# Nanobody variants against a Microbacteriaceae Fe-S oxidoreductase

The starting design was a 123-residue nanobody (VHH) modelled against a strand, a loop and a neighbouring helix of an Fe-S oxidoreductase from Microbacteriaceae. All structures and binding outcomes described here were predicted by computation, and none was measured in an experiment.

Target sequence: MSGFDRGPLGRILLDSPLSRAGYLYATAVGLTWGFLWSTGRIERRAGLTVFRGMPKATFGRGGSCVGGVYLTDQNVTDDVLEHEAVHKRQWQRYGMLFPLLYFLAGRDPLRNRFEIEAGLEKGGYR

Starting design: EVQLVESGGGLVQPGGSLRLSCAASGFNFDIYYMSWVRQAPGKGLEWVATINEGGSDTDYVDSVQGRFTISRDNAKKSLYLQMNSLRAEDTAVYYCAKSYLIGGTGTYEVSKRGQGTLVTVSS

Predicted complex (target, then binder):
């Protein structure tokens, strides 16, 4: 991972115009999903566009961060939102590689480097 | 713990100016909307001004539009309110507040506020 992040390919793919385009695409997907399904308020908080009142089937666990969009029913404590704001930054850095890299980092969120970076306590894993 | 500490209040004559400051700590200041709200003696809280995360968008209550300027310095984790052409009706305790935008309506909601700083406009 760290060698990839610092190599010539990492410079093209990470924190680059390409990763930002991926972030914008993910944000558009998140906005579309939120507008289609949200039954609650739309808020701008913690650097995120937050869709409240999402049906349970439309997000994972306590909420889903897709680009700059956080999709949830009621899970909007400050700790959770700061955790999700780190996921937004990860989307900006990795673009559309982020879902793949997240999957490759493993299914156990307590050992997934992206969840550890976002803060396990703030994310409700501890 | 979120801490917001206001300063810069005092006694000033009508037509005068004051600059309020707010020092923020215990949260990631850079990613939140910040607001000033005020409470005149015997009145409820009134929203005064809001600034977005980067400082590019500001919004003001009509009664202070053109006289007050909200600003922020994310490097110093500080929020400011420059108040010019002060009037007796501006007399209040002014609070620095961590806030957020309710989409579509342009209204702002306060999540946390400080202890406040008193501004008295009197001859």

Numbering runs sequentially along each chain rather than by an antibody scheme, and residues are the binder's unless assigned to the target.

CDR3 lay along the target strand, with backbone hydrogen bonds from L101 to target R44 and from G103 to target I42. Y100 packed against target E43 and R45. Target R41 formed a hydrogen bond with Y100, a packing contact with I102 and a salt bridge with E109, while target R44 touched Y33 and L101 and paired with E53 of CDR2.

In CDR1, I31 and Y32 rested on target loop residue A46, and I31 made a backbone hydrogen bond with target G47. At the helix, Y32 hydrogen-bonded to target E82, and K98 of CDR3 formed a salt bridge with target D78. Each design was compared with its parent, the best design up to that point.

## 1. Y32G+K98F+I102L

Y32G+K98F+I102L decreased predicted affinity, and the starting design remained the parent. The variant could not be placed reliably, so its contacts were unknown. Glycine removed the ring that had reached target A46 and E82, and phenylalanine removed the charge paired with target D78. Either loss may have mattered more than the conservative change at position 102.

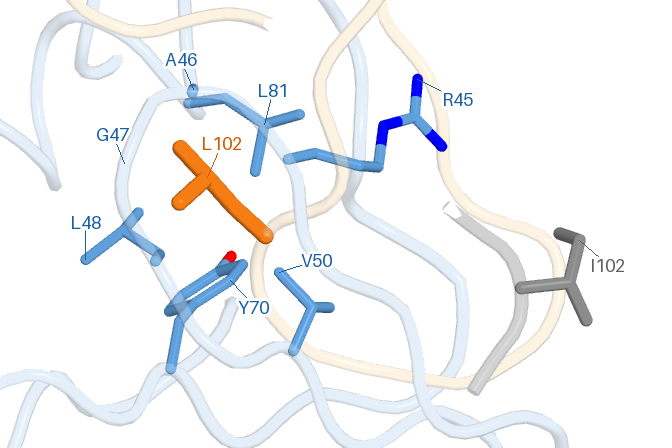
I102L laid onto the parent's pose, with the old side chain gray, the new one orange and target residues including R45, A46 and G47 blue. The close-ups each come from a single predicted structure, whose polar contacts are dashed; the text goes by what most predictions agree on, which may be fewer bonds.

## 2. Y32W+Y33D+L101H

Predicted binding was stronger with Y32W+Y33D+L101H, which became the parent. W32 kept the contacts with target A46 and E82, and its larger ring also reached target R45 and D78. In CDR3, S111 gained a hydrogen bond to target D78.

D33 only grazed target R44, and H101 kept just the backbone bond to it. Because both positions lost packing, tryptophan was the likeliest source of the gain, although it was not tested alone.

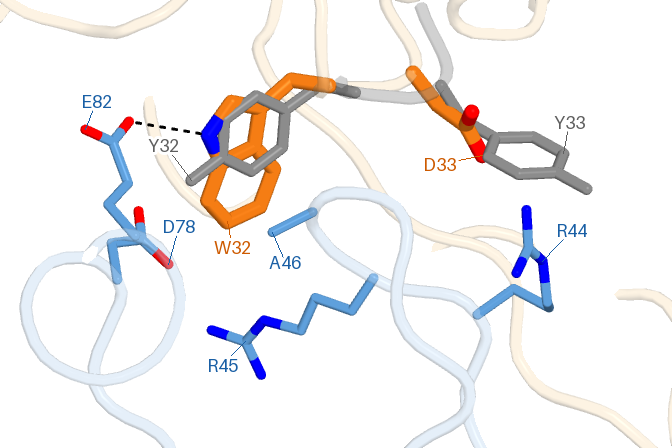
Y32W and Y33D with target R44, R45, A46, D78 and E82.

## 3. D33Y

The reversion D33Y increased predicted affinity. Tyrosine again packed against target R44, which aspartate had scarcely reached despite its complementary charge. A broad ring against the arginine apparently served better than a short acid. This design, carrying W32 and H101 forward, became the parent.

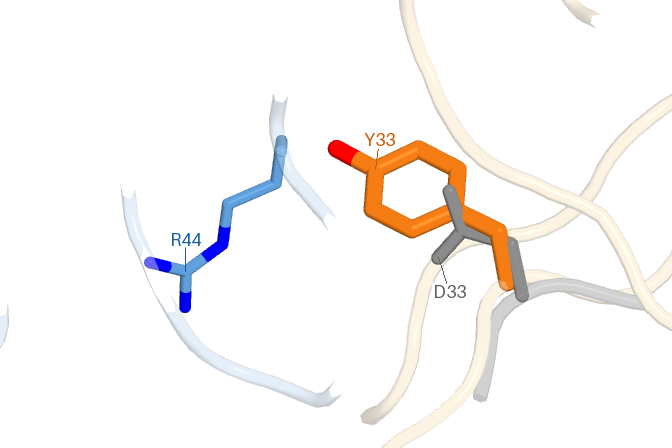
D33Y with target R44.

## 4. I102Y+S111D

I102Y+S111D weakened predicted binding and was not kept. Y102 packed against target R41 and E43 as isoleucine had, and Y100 gained a hydrogen bond to target R41. D111, however, replaced the hydrogen bond to target D78 with a nearby negative charge, suggesting repulsion between the acids.

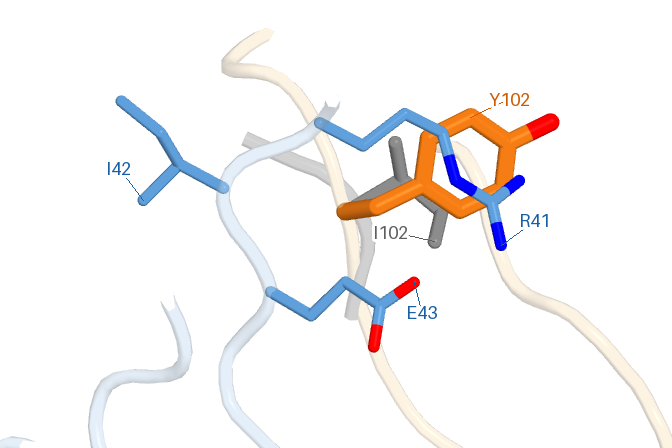
I102Y with target R41, I42 and E43.

## 5. Y100S+I102T

With Y100S+I102T, predicted affinity was essentially unchanged, and design 3 stayed the parent. S100 still touched target R45 but no longer target E43. T102 kept its contact with target E43 and exchanged packing on target R41 for a hydrogen bond involving the backbone.

Elsewhere, W32 traded target R45 for L81, the E109 salt bridge moved from target R41 to R45, and G103 lost its backbone bond to target I42. These gains and losses may have cancelled.

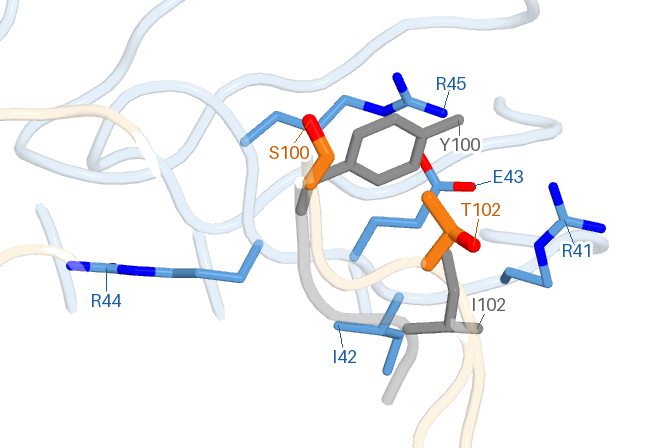
Y100S and I102T with target residues R41 to R45.

## 6. W32Y+H101R+E109N

Predicted affinity fell sharply with W32Y+H101R+E109N, and the design was dropped. No dependable pose emerged. The mutations shrank the ring at position 32, put a positive charge at the position facing target R44 and removed the acid paired with target R41, but their effects could not be separated.

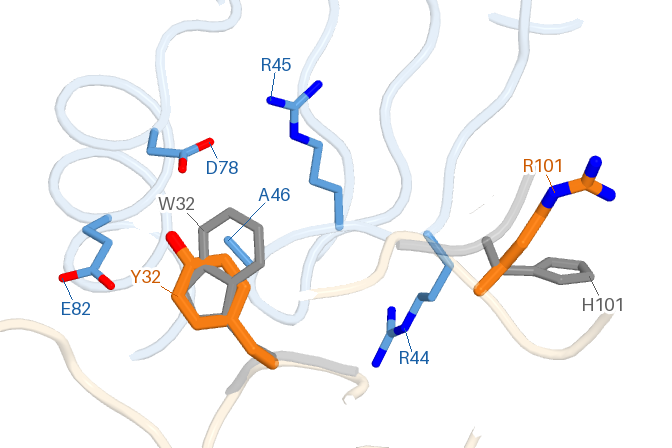
W32Y and H101R overlaid on the parent's pose, with target R44, R45, A46, D78 and E82.

## 7. S111D

S111D alone decreased predicted affinity, so serine was retained. Its hydroxyl had hydrogen-bonded to target D78, whereas aspartate brought like charges together. I102 also lost contact with target E43. This mutation carried a penalty by itself and could have accounted for the result of design 4.

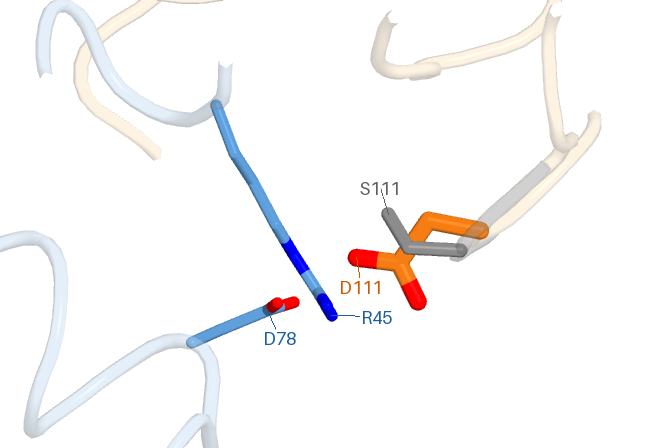
S111D with target R45 and D78.

## 8. N28T+S111D

N28T+S111D gave weaker predicted binding than design 3, which remained the parent. In CDR1, T28 preserved asparagine's backbone hydrogen bond to target E82 and added further hydrogen bonding to it. D111 formed a salt bridge with target R45 but still lay near target D78. Packing was lost between W32 and target D78 and between I102 and target E43. The new polar contacts seemed insufficient to offset these costs.

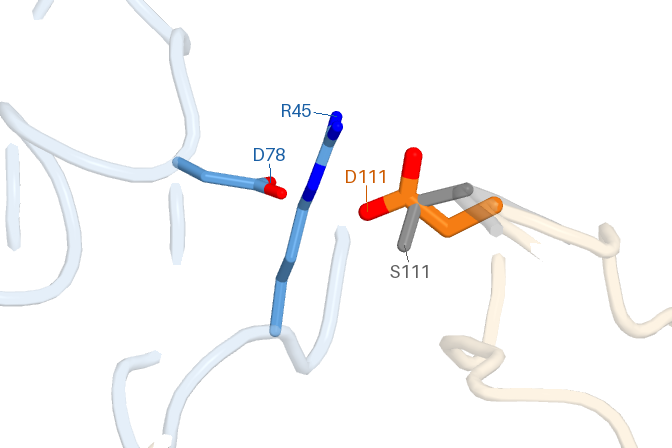
S111D in the double mutant, with target R45 and D78.

## 9. K98R+I102T

Predicted affinity decreased with K98R+I102T, and neither mutation was carried forward. R98 maintained the salt bridge with target D78, but S111 lost its bond to that residue. T102 only brushed target R41, I42 and E43, giving up isoleucine's packing. Since threonine had been tolerated in design 5, the cost may have depended on its neighbours or come from the bulkier arginine.

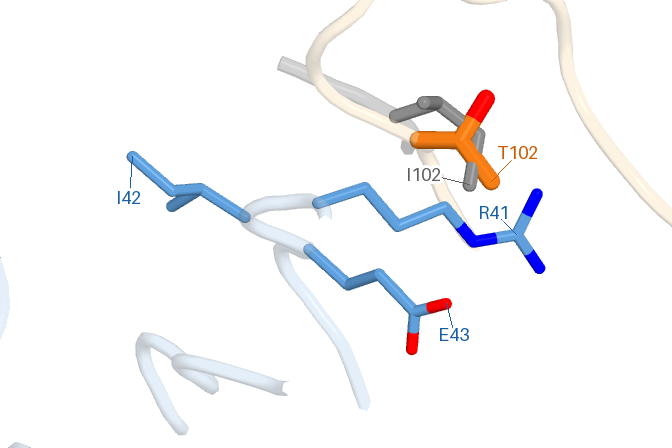
I102T with target R41, I42 and E43.

## 10. W32Y+E53D+G54D

W32Y+E53D+G54D made predicted binding much weaker and was discarded. Without a reliable pose, contacts could not explain the decline. The mutations reduced the ring at position 32 and shortened the acid paired with target R44. G54 had made no stable target contact, although replacing it could have constrained CDR2.

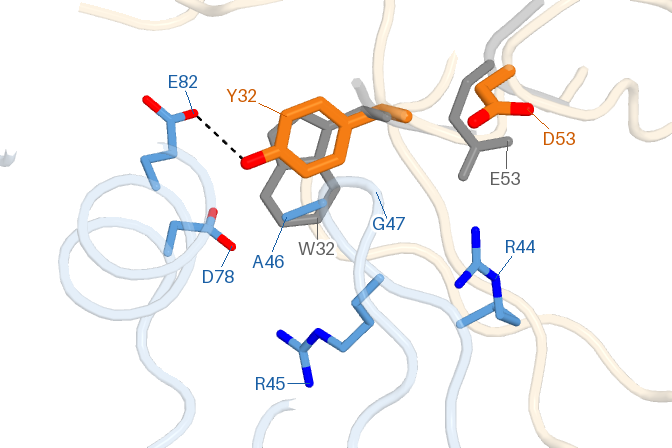
W32Y and E53D superimposed on the parent's pose, with target residues including R44, A46 and E82.

## 11. E53D

E53D left predicted affinity about level, and the parent was unchanged. The shorter acid lost the salt bridge with target R44 and found no other lasting contact. That bridge therefore appeared to contribute little, as is common for charge pairs exposed to water.

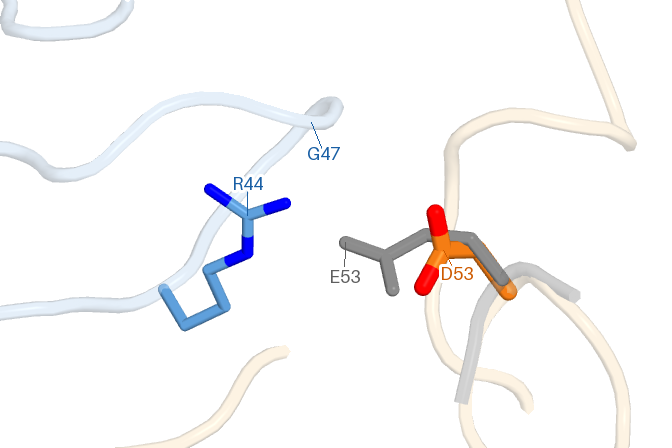
E53D with target R44 and G47.

## 12. Y100G

Y100G caused a large decrease in predicted affinity and was not adopted. Tyrosine had packed against target E43 and R45, whereas glycine merely skimmed target R44 and R45. W32 lost target R45, I102 lost target E43, and E109 came close to the like charge of target E43. Serine had been tolerated in design 5, so the damage may have reflected a loosened CDR3 with no side chain here, beyond the loss of the ring.

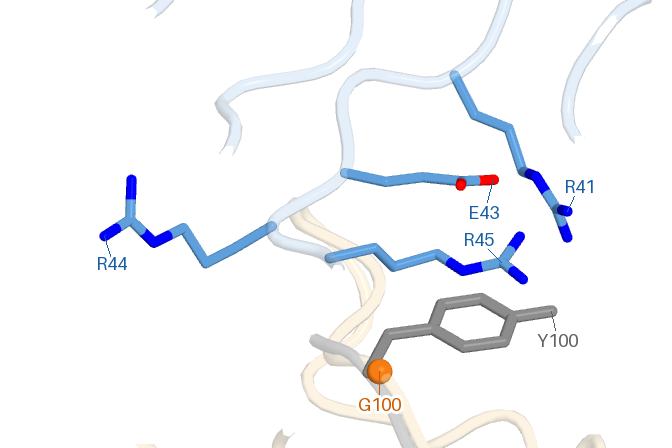
Y100G with target R41, E43, R44 and R45.

## 13. E109W

Predicted binding was far weaker with E109W, so glutamate stayed. The salt bridge with target R41 disappeared, and tryptophan made no persistent contact in its place. K98 gained packing on target D78, while I102 lost it on target E43. An acid facing this arginine-rich strand seemed important, though tryptophan's bulk may have added to the penalty.

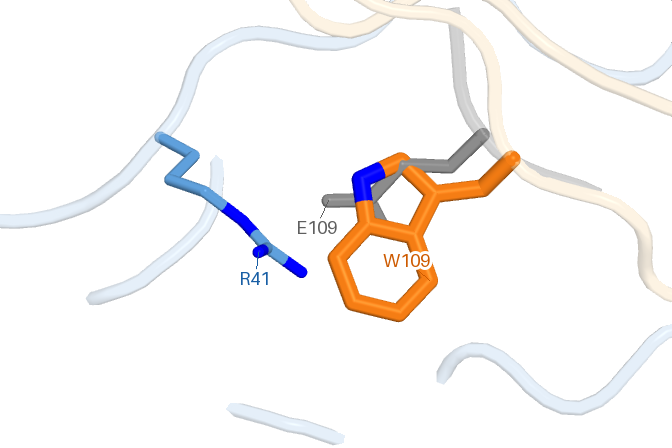
E109W with target R41.

## 14. W32Y+K98R+S111D

W32Y+K98R+S111D lowered predicted affinity steeply and was set aside. Y32 touched only target A46, giving up target R45, D78 and E82, and N28 lost its backbone bond to target E82. R98 still paired with target D78, but D111 lost serine's bond to it and hardly reached target R45. The combination appeared to erode much of the hold on the helix.

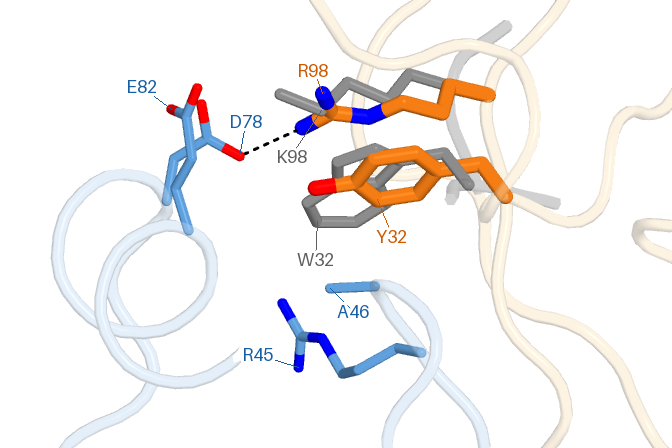
W32Y and K98R with target R45, A46, D78 and E82.

## 15. E53Y+Y100S+H101L

For E53Y+Y100S+H101L, predicted binding was much weaker, and design 3 remained the parent. The pose was too uncertain to assign contacts. S100 and L101 had each appeared in designs with a defined interface, casting suspicion on the bulky Y53 near target R44 or on the combination.

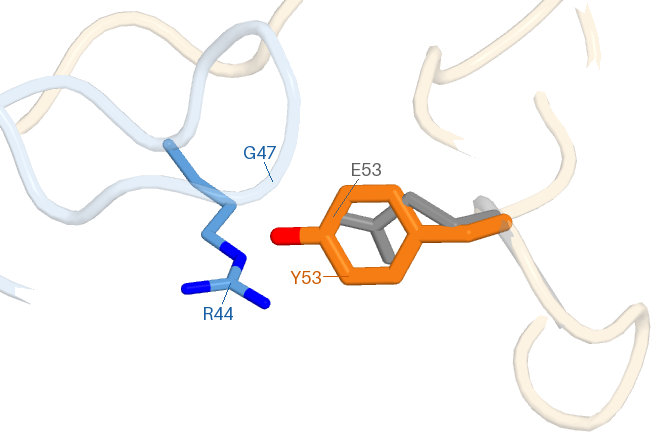
E53Y placed on the parent's pose, with target R44 and G47.

## 16. W32H+E53Q+S111Y

W32H+E53Q+S111Y greatly decreased predicted affinity and was rejected. No trustworthy placement was obtained. A smaller ring at position 32 and crowding of target D78 by Y111 were plausible causes. Q53 also lacked the charge that had paired with target R44, although design 11 suggested that bridge was dispensable.

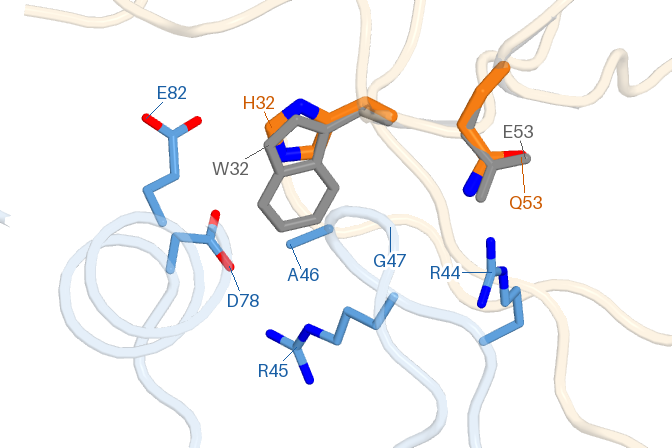
W32H and E53Q overlaid on the parent's pose, with target residues including R44, D78 and E82.

## 17. H101L+G103V

H101L+G103V increased predicted affinity, and both mutations were kept. The backbone bonds to target R44 and I42 persisted. L101 restored the packing on target R44 that histidine lacked, and V103 added packing on target I42 and E43. Both probably helped cover the strand with nonpolar surface, and valine suits an extended backbone, but neither was tested alone.

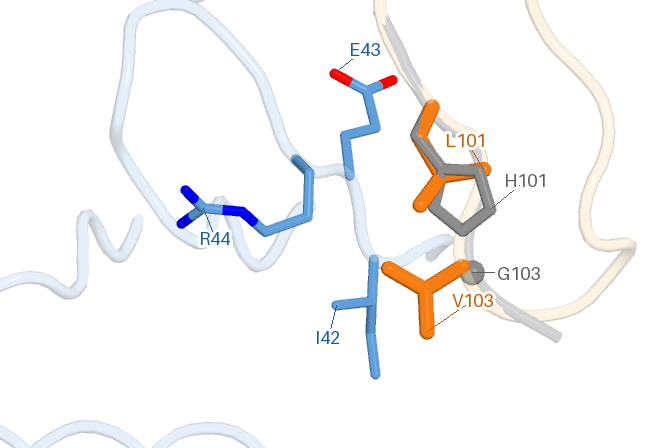
H101L and G103V with target I42, E43 and R44.

## The final design and what the target favors

Design 17 was the best of the series. It differed from the start by Y32W+G103V, its predicted binding was far stronger, and its interface was modelled with confidence.

Final design: EVQLVESGGGLVQPGGSLRLSCAASGFNFDIWYMSWVRQAPGKGLEWVATINEGGSDTDYVDSVQGRFTISRDNAKKSLYLQMNSLRAEDTAVYYCAKSYLIVGTGTYEVSKRGQGTLVTVSS

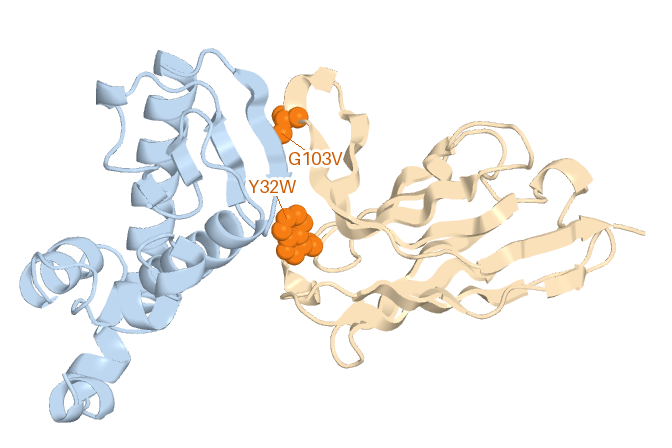
The final complex, with the target pale blue, the binder pale orange and the side chains changed by Y32W+G103V as orange spheres.

The predictions favored a CDR3 paired backbone to backbone with target I42 and R44, with nonpolar side chains at positions 101 to 103 packed over the strand. In CDR1, they favored tyrosine at 33 against target R44 and designs with tryptophan at 32, spanning strand, loop and helix. The preferred polar contacts came from an acid at 109 facing the target's arginines, and from lysine at 98 and a small hydroxyl at 111 beside target D78. The salt bridge from position 53 appeared optional.

The clearest things to avoid, according to the predictions, were aspartate at 33 or 111, glycine at 100 and a bulky uncharged ring at 109. Every combination that shrank residue 32 also weakened predicted binding, though none isolated that change.